Side-chain changes in a nanobody against a bacterial HMA domain

The site on this bacterial HMA domain-containing protein posed a mixed chemical problem. One helix displayed nonpolar side chains beside acidic ones, while a nearby glycine-rich stretch offered mostly backbone. A binder had to cover the nonpolar surface while compensating the polar groups it stripped of water. All structures and binding outcomes described here were computed, and none came from an assay.

Target sequence: MTKKTYKVKGMDCDACAKMIELDLEDQNIKASCNYAKELLEVELTDDKDEEKVKNIVKNGGYELA

Starting nanobody (VHH, 119 residues): QVQLVESGGGLVQPGGSLRLSCAASGSVSSFLMIGWYRQAPGEQRESVASMNSRGRTVYADSVKGRFTISRDNAKNTVALQMNSLKPEDTAVYYCHAWSLILGERYHYWGQGTQVTVSS

Here is the predicted structure of the unmutated complex.
Amino acid sequence: MTKKTYKVKGMDCDACAKMIELDLEDQNIKASCNYAKELLEVELTDDKDEEKVKNIVKNGGYELA
Amino acid sequence: QVQLVESGGGLVQPGGSLRLSCAASGSVSSFLMIGWYRQAPGEQRESVASMNSRGRTVYADSVKGRFTISRDNAKNTVALQMNSLKPEDTAVYYCHAWSLILGERYHYWGQGTQVTVSS
Repeated sequence: MTKKTYKVKGMDCDACAKMIELDLEDQNIKASCNYAKELLEVELTDDKDEEKVKNIVKNGGYELA
Repeated sequence: QVQLVESGGGLVQPGGSLRLSCAASGSVSSFLMIGWYRQAPGEQRESVASMNSRGRTVYADSVKGRFTISRDNAKNTVALQMNSLKPEDTAVYYCHAWSLILGERYHYWGQGTQVTVSS
């Protein structure tokens, strides 16, 4: 299990951060997203999950840096 | 070209209800998020209720249990049912949406509709 932290671009408010958390949790990825810090932290159990995280966030209309 | 037009605002007594509607011209299926913001005089605009393209909803803590966002894809509209209204809900309410078109982010705002809660 590996924790990774990303900077997130494109969030307008706390609702955006909650939406990202919900979308990731729906795919069984533990996530914590903070709007004020512009940070997303995820717990990865498999290297393949990192690409899944990036795709989920991108499909929601945001960008990871 | 996408346009958002709000309706349903007005004057209501505390404890009353209003239903706001946002009619979208153009393709609603292109929105990644749509929802409602509000702004009281002298304050920053704040998110009230949001819905993403998958139907997940998020509400501000101050309105949870009282407000409900819903979408009618056949009519290309999004509604905000506001129950148990309080004086602190007084604000201009804006419909807001955004989408990606060819990788570019576009934001759309309505003109706003006044909601006044006063005895």

Residues were numbered sequentially along each chain, without an antibody numbering scheme. In the starting model, the binder's CDR2 lay along the target helix from Ala15 to Asp26, CDR1 touched target Cys16 and Met19, and CDR3 met target Gly10, Gly61 and Tyr62. A script chose the changes, and each variant was built on and compared with the parent, meaning the best design up to that point.

1. Engagement of the target by the V58H+R105K variant was predicted to wane. Binder Val58 had rested against target Ala15, Lys18 and Met19, while Arg105 in CDR3 had touched target Gly10 and hydrogen-bonded to the Gly61 backbone. The variant had no reliable pose. A polar imidazole may have suited the valine's patch poorly, but the two changes were not separated.

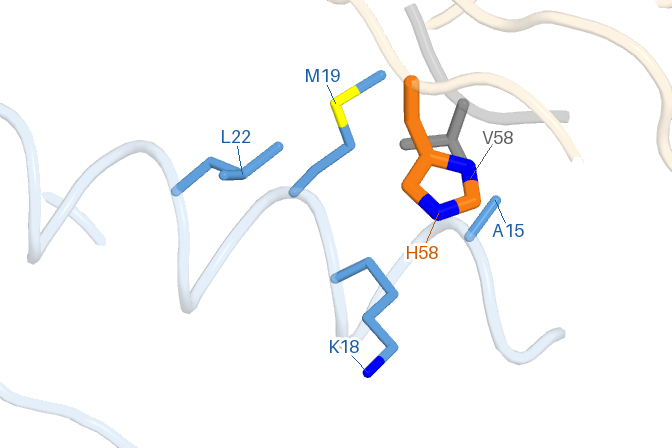
V58H beside target Ala15, Lys18 and Met19, with the old side chain gray, the new one orange and target residues blue. Throughout, dashed lines are the polar contacts of just the one model drawn; the text goes by what most predictions agree on, which may be fewer bonds.

2. M51F+R54S+R56Y was flagged as far down in predicted affinity. In CDR2, Arg54 had formed salt bridges with target Asp23 and Asp26, Arg56 had paired with Asp26 and leaned on target Leu22, and Met51 had only grazed target Met19. The variant could not be placed confidently. Removing both arginines may have left the acids without suitable partners.

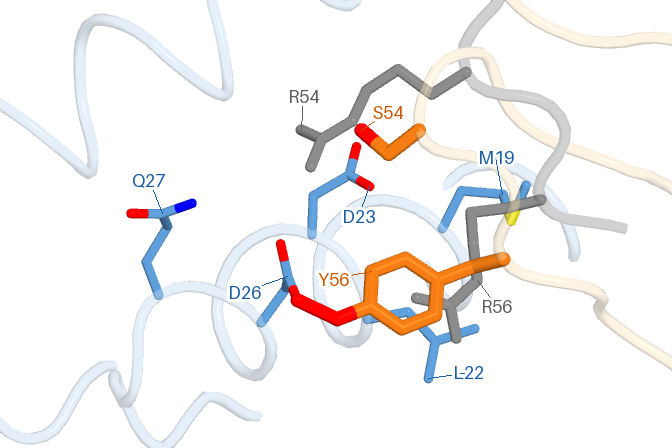
R56Y and R54S near target Leu22, Asp23 and Asp26.

3. For the binder carrying N52R+V58E, modelled association was strongly disfavored relative to the parent. Binder Asn52 and Val58 had both lain against target Met19. No dependable pose emerged, but crowding charged groups around a nonpolar methionine was a plausible cost.

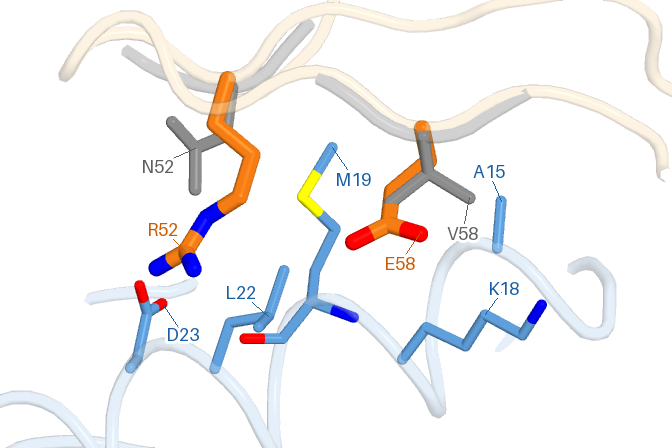
N52R and V58E laid onto the parent's pose, near target Lys18, Met19 and Asp23.

4. T57R+V58A+L100S gave a worse predicted binder. In the parent, Thr57 had brushed target Met19, Val58 had covered the target helix, and Leu100 had sat against target Gly61. Alanine and serine offered less nonpolar surface, a possible explanation that the uncertain pose could not confirm.

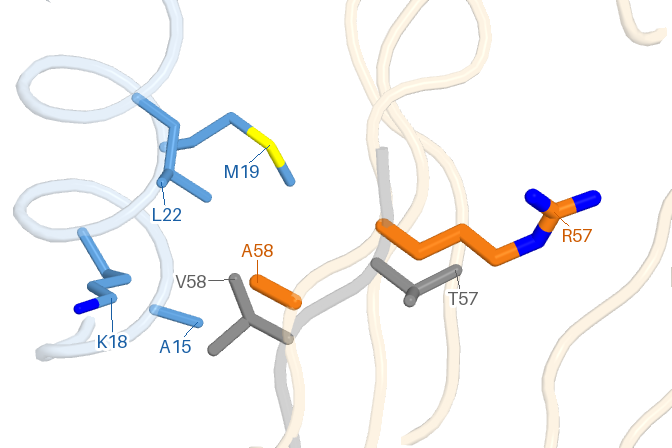
V58A and T57R beside target Ala15, Lys18, Met19 and Leu22.

5. With L32K+S99E+R105K, interaction with the target was predicted to be favored. Leu32 in CDR1 had scarcely reached the target, whereas Lys32 hydrogen-bonded to the backbone of target Asn59 and lay against Gly61. Binder Lys105 traded the arginine's contacts for a hydrogen bond to the target Gly10 backbone and a salt bridge with Asp12. Binder position 99 made no steady contact before or after. Elsewhere, binder Asn52 gained a hydrogen bond to target Asp23, and framework Ser47 left target Cys13. The new polar pairings probably helped, though no single change could be credited. This variant became the parent.

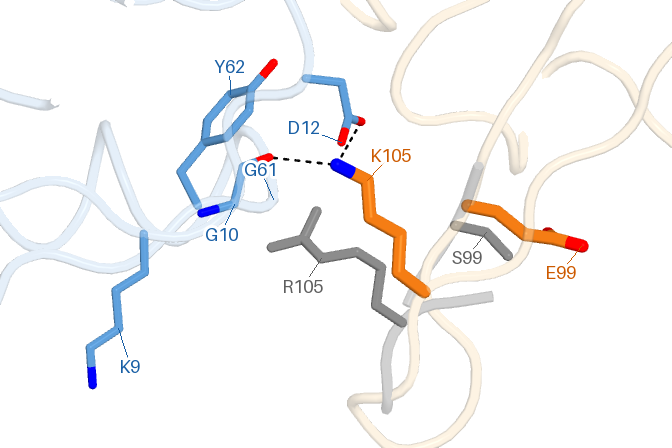
R105K and S99E with target Gly10, Asp12 and Gly61.

6. As for R54Y+L100H, predicted binding suffered. Binder Tyr54 hydrogen-bonded to target Asp23 in place of the arginine's salt bridges, and His100 stayed against target Gly61 while adding a bond to its backbone. Binder Arg56 picked up target Met19 and a salt bridge with Asp23, but Asn52 lost its bond to that aspartate. The rearrangement around Asp23 may have cost more than the added contacts returned.

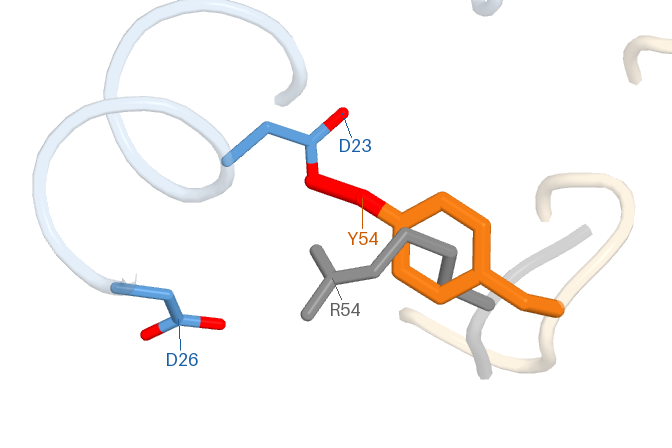
R54Y facing target Asp23 and Asp26.

7. Engagement by the K32N+R56N variant intensified in the prediction. Binder Asn32 hydrogen-bonded to the backbone of target Gly60, where lysine had reached Asn59. Binder Asn56 kept the contact with target Leu22 and replaced the Asp26 salt bridge with hydrogen bonds to Asp23 and Asp26. Short amides can satisfy polar partners with less loss of side-chain freedom than lysine or arginine, which may have helped at either position. Both changes were carried forward.

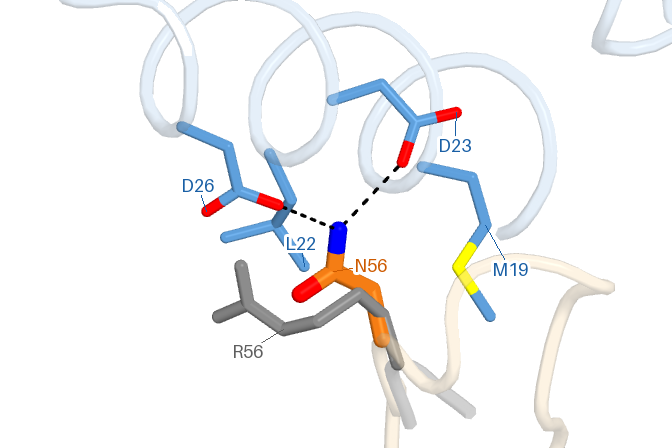
R56N among target Met19, Leu22, Asp23 and Asp26.

8. R54M+L100V was flagged as up in predicted affinity. Binder Met54 still lay against target Asp23 but gave up the salt bridges to Asp23 and Asp26, and Val100 touched target Gly61 as leucine had. These contacts did not explain the gain. With binder Asn52 and Asn56 already serving the acids, the arginine's charge may have become dispensable. This variant became the parent.

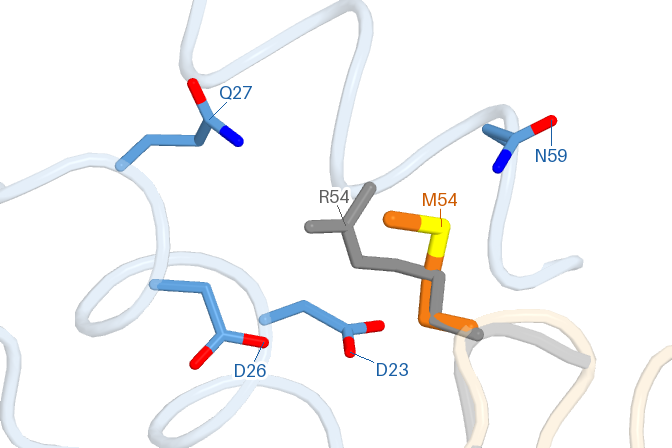
R54M near target Asp23, Asp26 and Gln27.

9. For the binder carrying M54V+N56V, computed association was strongly disfavored. The parent's Met54 had touched target Asp23, and its Asn56 had hydrogen-bonded to Asp23 and Asp26. The new arrangement was too uncertain to read, but valine side chains cannot donate hydrogen bonds and might have left those carboxylates unsatisfied.

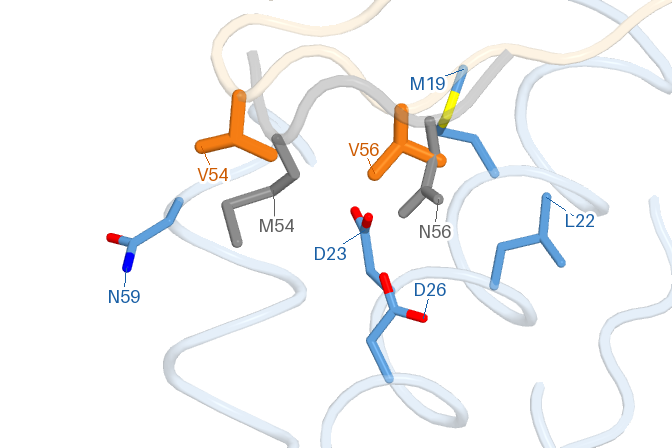
N56V and M54V beside target Leu22, Asp23 and Asp26.

10. N32Y+S53N gave a far worse predicted binder. In this parent, Asn32 hydrogen-bonded to the backbone of target Asn59 as well as Gly60. Tyr32 only rested against them and bonded to target Asp23 instead, while binder position 53 still just skimmed Asn59. Binder Trp98 exchanged target Gly61 for Cys16, Met33 lost Cys16, and Lys105 gained Gly61. The ring appeared to sacrifice backbone recognition and disturb the neighboring packing.

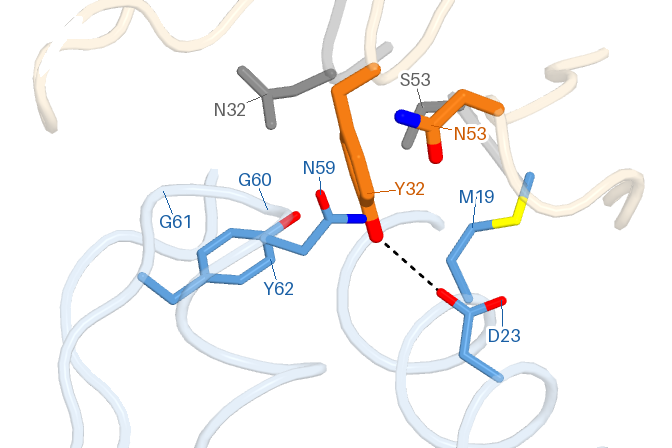
N32Y and S53N with target Asp23, Asn59 and Gly60.

11. With N32W+V100L, interaction was expected to be strongly disfavored. Binder Trp32 leaned on target Asn59 without the asparagine's backbone bonds, and Leu100 kept the contact with target Gly61. Binder Trp98 shifted from target Gly61 and Tyr62 to Gly60. As in variant 10, a large ring at position 32 coincided with altered Trp98 contacts, suggesting crowding.

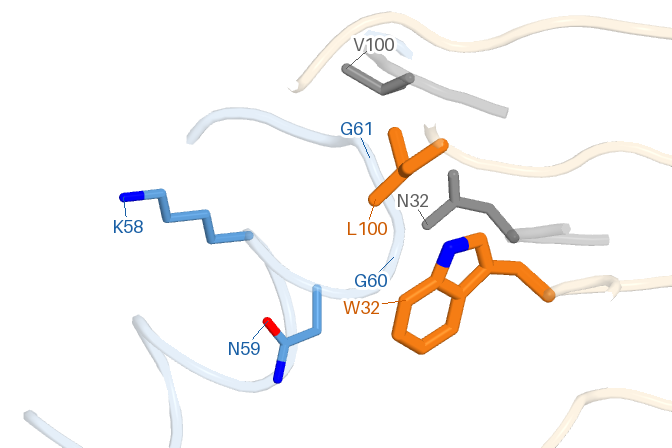
N32W and V100L along target Asn59, Gly60 and Gly61.

12. In the case of N32R+N56R, predicted binding suffered badly. The binder lost the amides that had bonded to the target's Asn59 and Gly60 backbone and to its helix aspartates. No trustworthy pose was found, and the long arginines may have been unable to reproduce that close-range geometry.

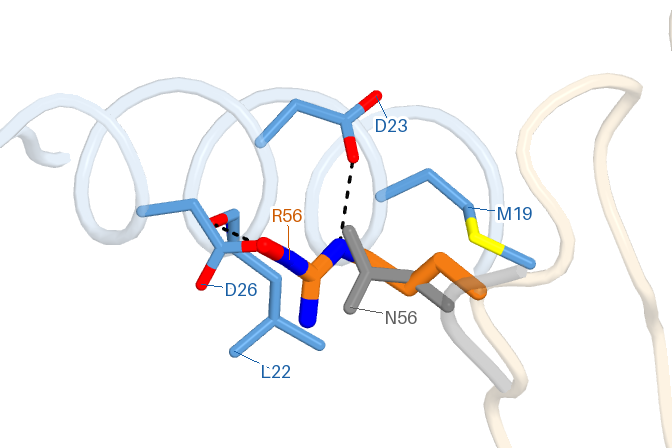
N56R near target Met19, Leu22, Asp23 and Asp26.

13. Modelled engagement by the N32Y+M33P+T57Q variant waned sharply. Binder Asn32 had held the target backbone, Met33 had covered target Cys16 and Met19, and Thr57 had been marginal to the interface. The variant's placement was unresolved. Proline could have removed packing and distorted CDR1, although N32Y had also appeared in a large loss without it.

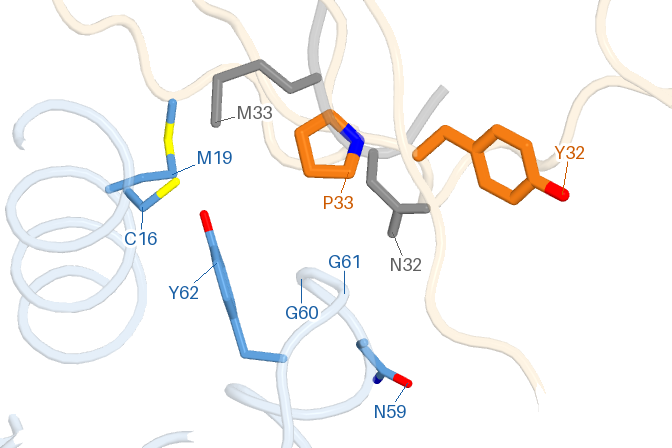
N32Y and M33P with target Cys16, Met19, Asn59 and Gly60.

14. N56R+W98L was flagged as far down in computed affinity. Binder Trp98 had lain across target Gly61 and Tyr62, and Asn56 had bonded to the target's helix aspartates. Glycine leaves backbone exposed for a flat indole to cover, which leucine would probably do less well. Without a credible pose or separate variants, the loss could not be apportioned.

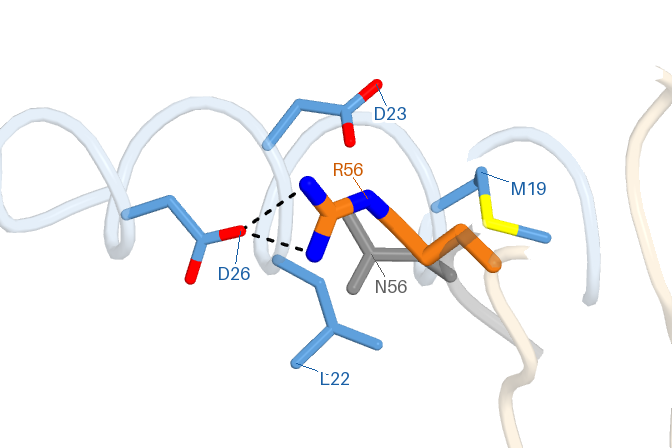
N56R facing target Leu22, Asp23 and Asp26.

15. For the binder carrying S50T+N56F, predicted association was disfavored. Binder Phe56 touched target Leu22, Asp23 and Asp26 but offered no hydrogen bonds, and Thr50 remained peripheral, as serine had been. Binder Met33 also lost target Cys16, and Met54 lost target Asp23. Covering the carboxylates with a nonpolar ring seemed a poor substitute for bonding to them.

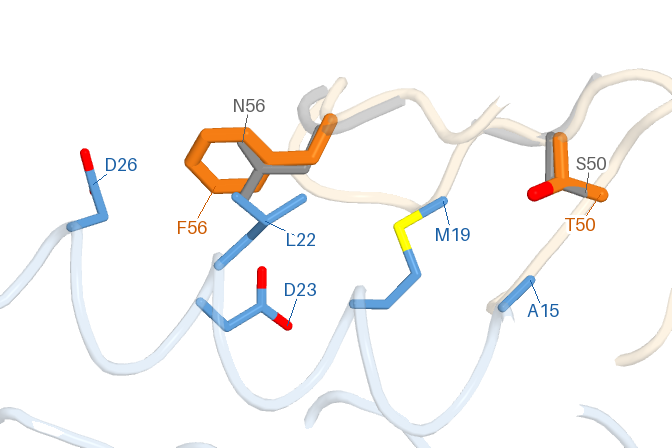
N56F and S50T with target Ala15, Leu22, Asp23 and Asp26.

16. M54D+V58I gave a far worse binder in the prediction. Binder Asp54 put a negative charge close to target Asp23, where methionine had made a neutral contact. Binder Ile58 kept target Lys18 and Met19 but exchanged Ala15 for Leu22. Charge repulsion was a likely contributor, though the larger isoleucine could also have mattered.

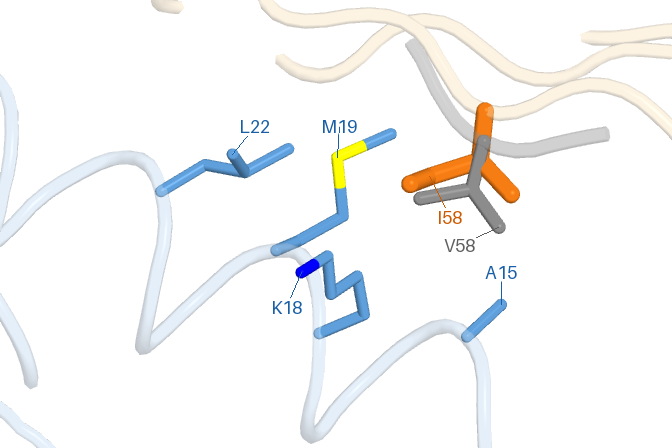
V58I beside target Ala15, Lys18, Met19 and Leu22.

17. With M33L+M51H+V58I, interaction was computed to be strongly disfavored. Binder Leu33 retained target Met19 but lost Cys16, and His51 hardly met the target, like the methionine before it. Binder Ile58 kept the valine's partners and added target Leu22. Such modest differences did not readily explain so large a loss.

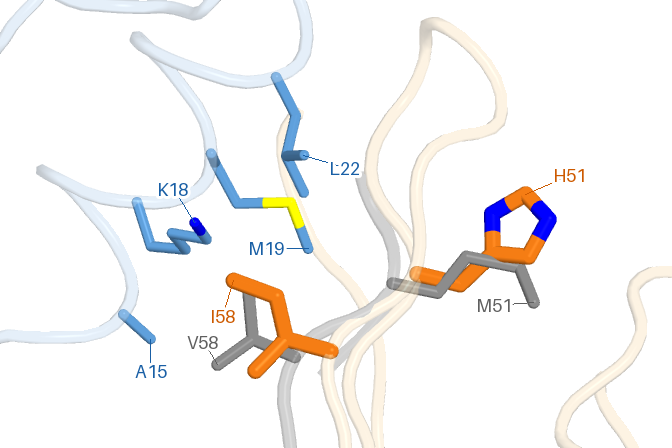
V58I and M51H near target Ala15, Lys18, Met19 and Leu22.

18. As for N52Y+V100I, predicted binding suffered heavily. Binder Asn52 had both touched target Met19 and hydrogen-bonded to Asp23, while Val100 had met target Gly61. The variant could not be positioned reliably. Tyrosine may have been too large for the asparagine's place, although the milder isoleucine change was not tested separately.

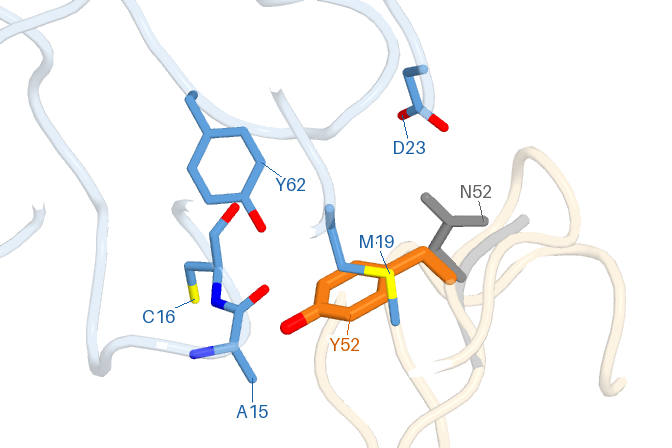
N52Y laid onto the parent's pose, near target Cys16, Met19 and Asp23.

19. Engagement by the N32H+N56R variant was predicted to wane steeply. Binder His32 touched target Gly60 and Gly61 but lacked the asparagine's backbone hydrogen bonds. Binder Arg56 lay along target Met19 and Leu22 and formed salt bridges with Asp23 and Asp26, where Asn56 had hydrogen-bonded. Those salt bridges were apparently either no improvement or too little to offset the change at position 32.

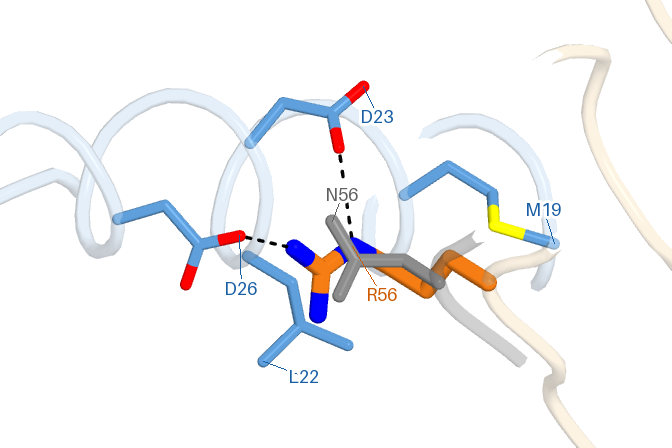
N56R against target Met19, Leu22, Asp23 and Asp26.

The best design overall was variant 8, which differed from the start by L32N+R54M+R56N+S99E+L100V+R105K. Its predicted binding was far better than that of the starting nanobody, and its interface was modelled with moderate confidence.

Final sequence: QVQLVESGGGLVQPGGSLRLSCAASGSVSSFNMIGWYRQAPGEQRESVASMNSMGNTVYADSVKGRFTISRDNAKNTVALQMNSLKPEDTAVYYCHAWEVILGEKYHYWGQGTQVTVSS

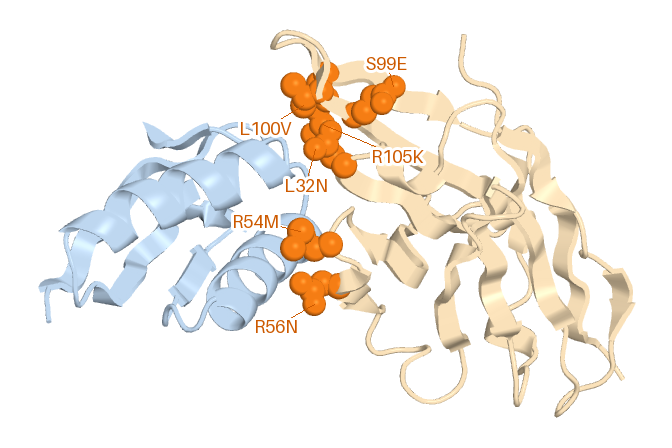
The final complex, with the target pale blue, the binder pale orange and side chains that differ from the start as orange spheres.

The predictions favored compact hydrogen-bonding side chains around a retained nonpolar center, although every variant combined changes, so each positional preference remained an inference. The center comprised binder Met33 against target Cys16 and Met19, a small branched Val58 against target Ala15, Lys18 and Met19, and the broad ring of Trp98 over target Gly61 and Tyr62. Around it, binder Asn32 bonded to the target backbone at Asn59 and Gly60, Asn52 to target Asp23, and Asn56 to target Asp23 and Asp26. Binder Lys105 supplied a positive charge for target Asp12 and a donor for the Gly10 backbone. Neutral Met54 and compact Val100 completed the binder's face, while its Glu99 had no evident interface role.

The predictions argued against variants with rings or arginine at binder positions 32 and 52, larger or nonpolar replacements for Asn56, or an acid at position 54, and against those that replaced Met33, Val58 or Trp98. Along this target's acidic helix, they favored short, well-placed neutral donors over additional positive charge.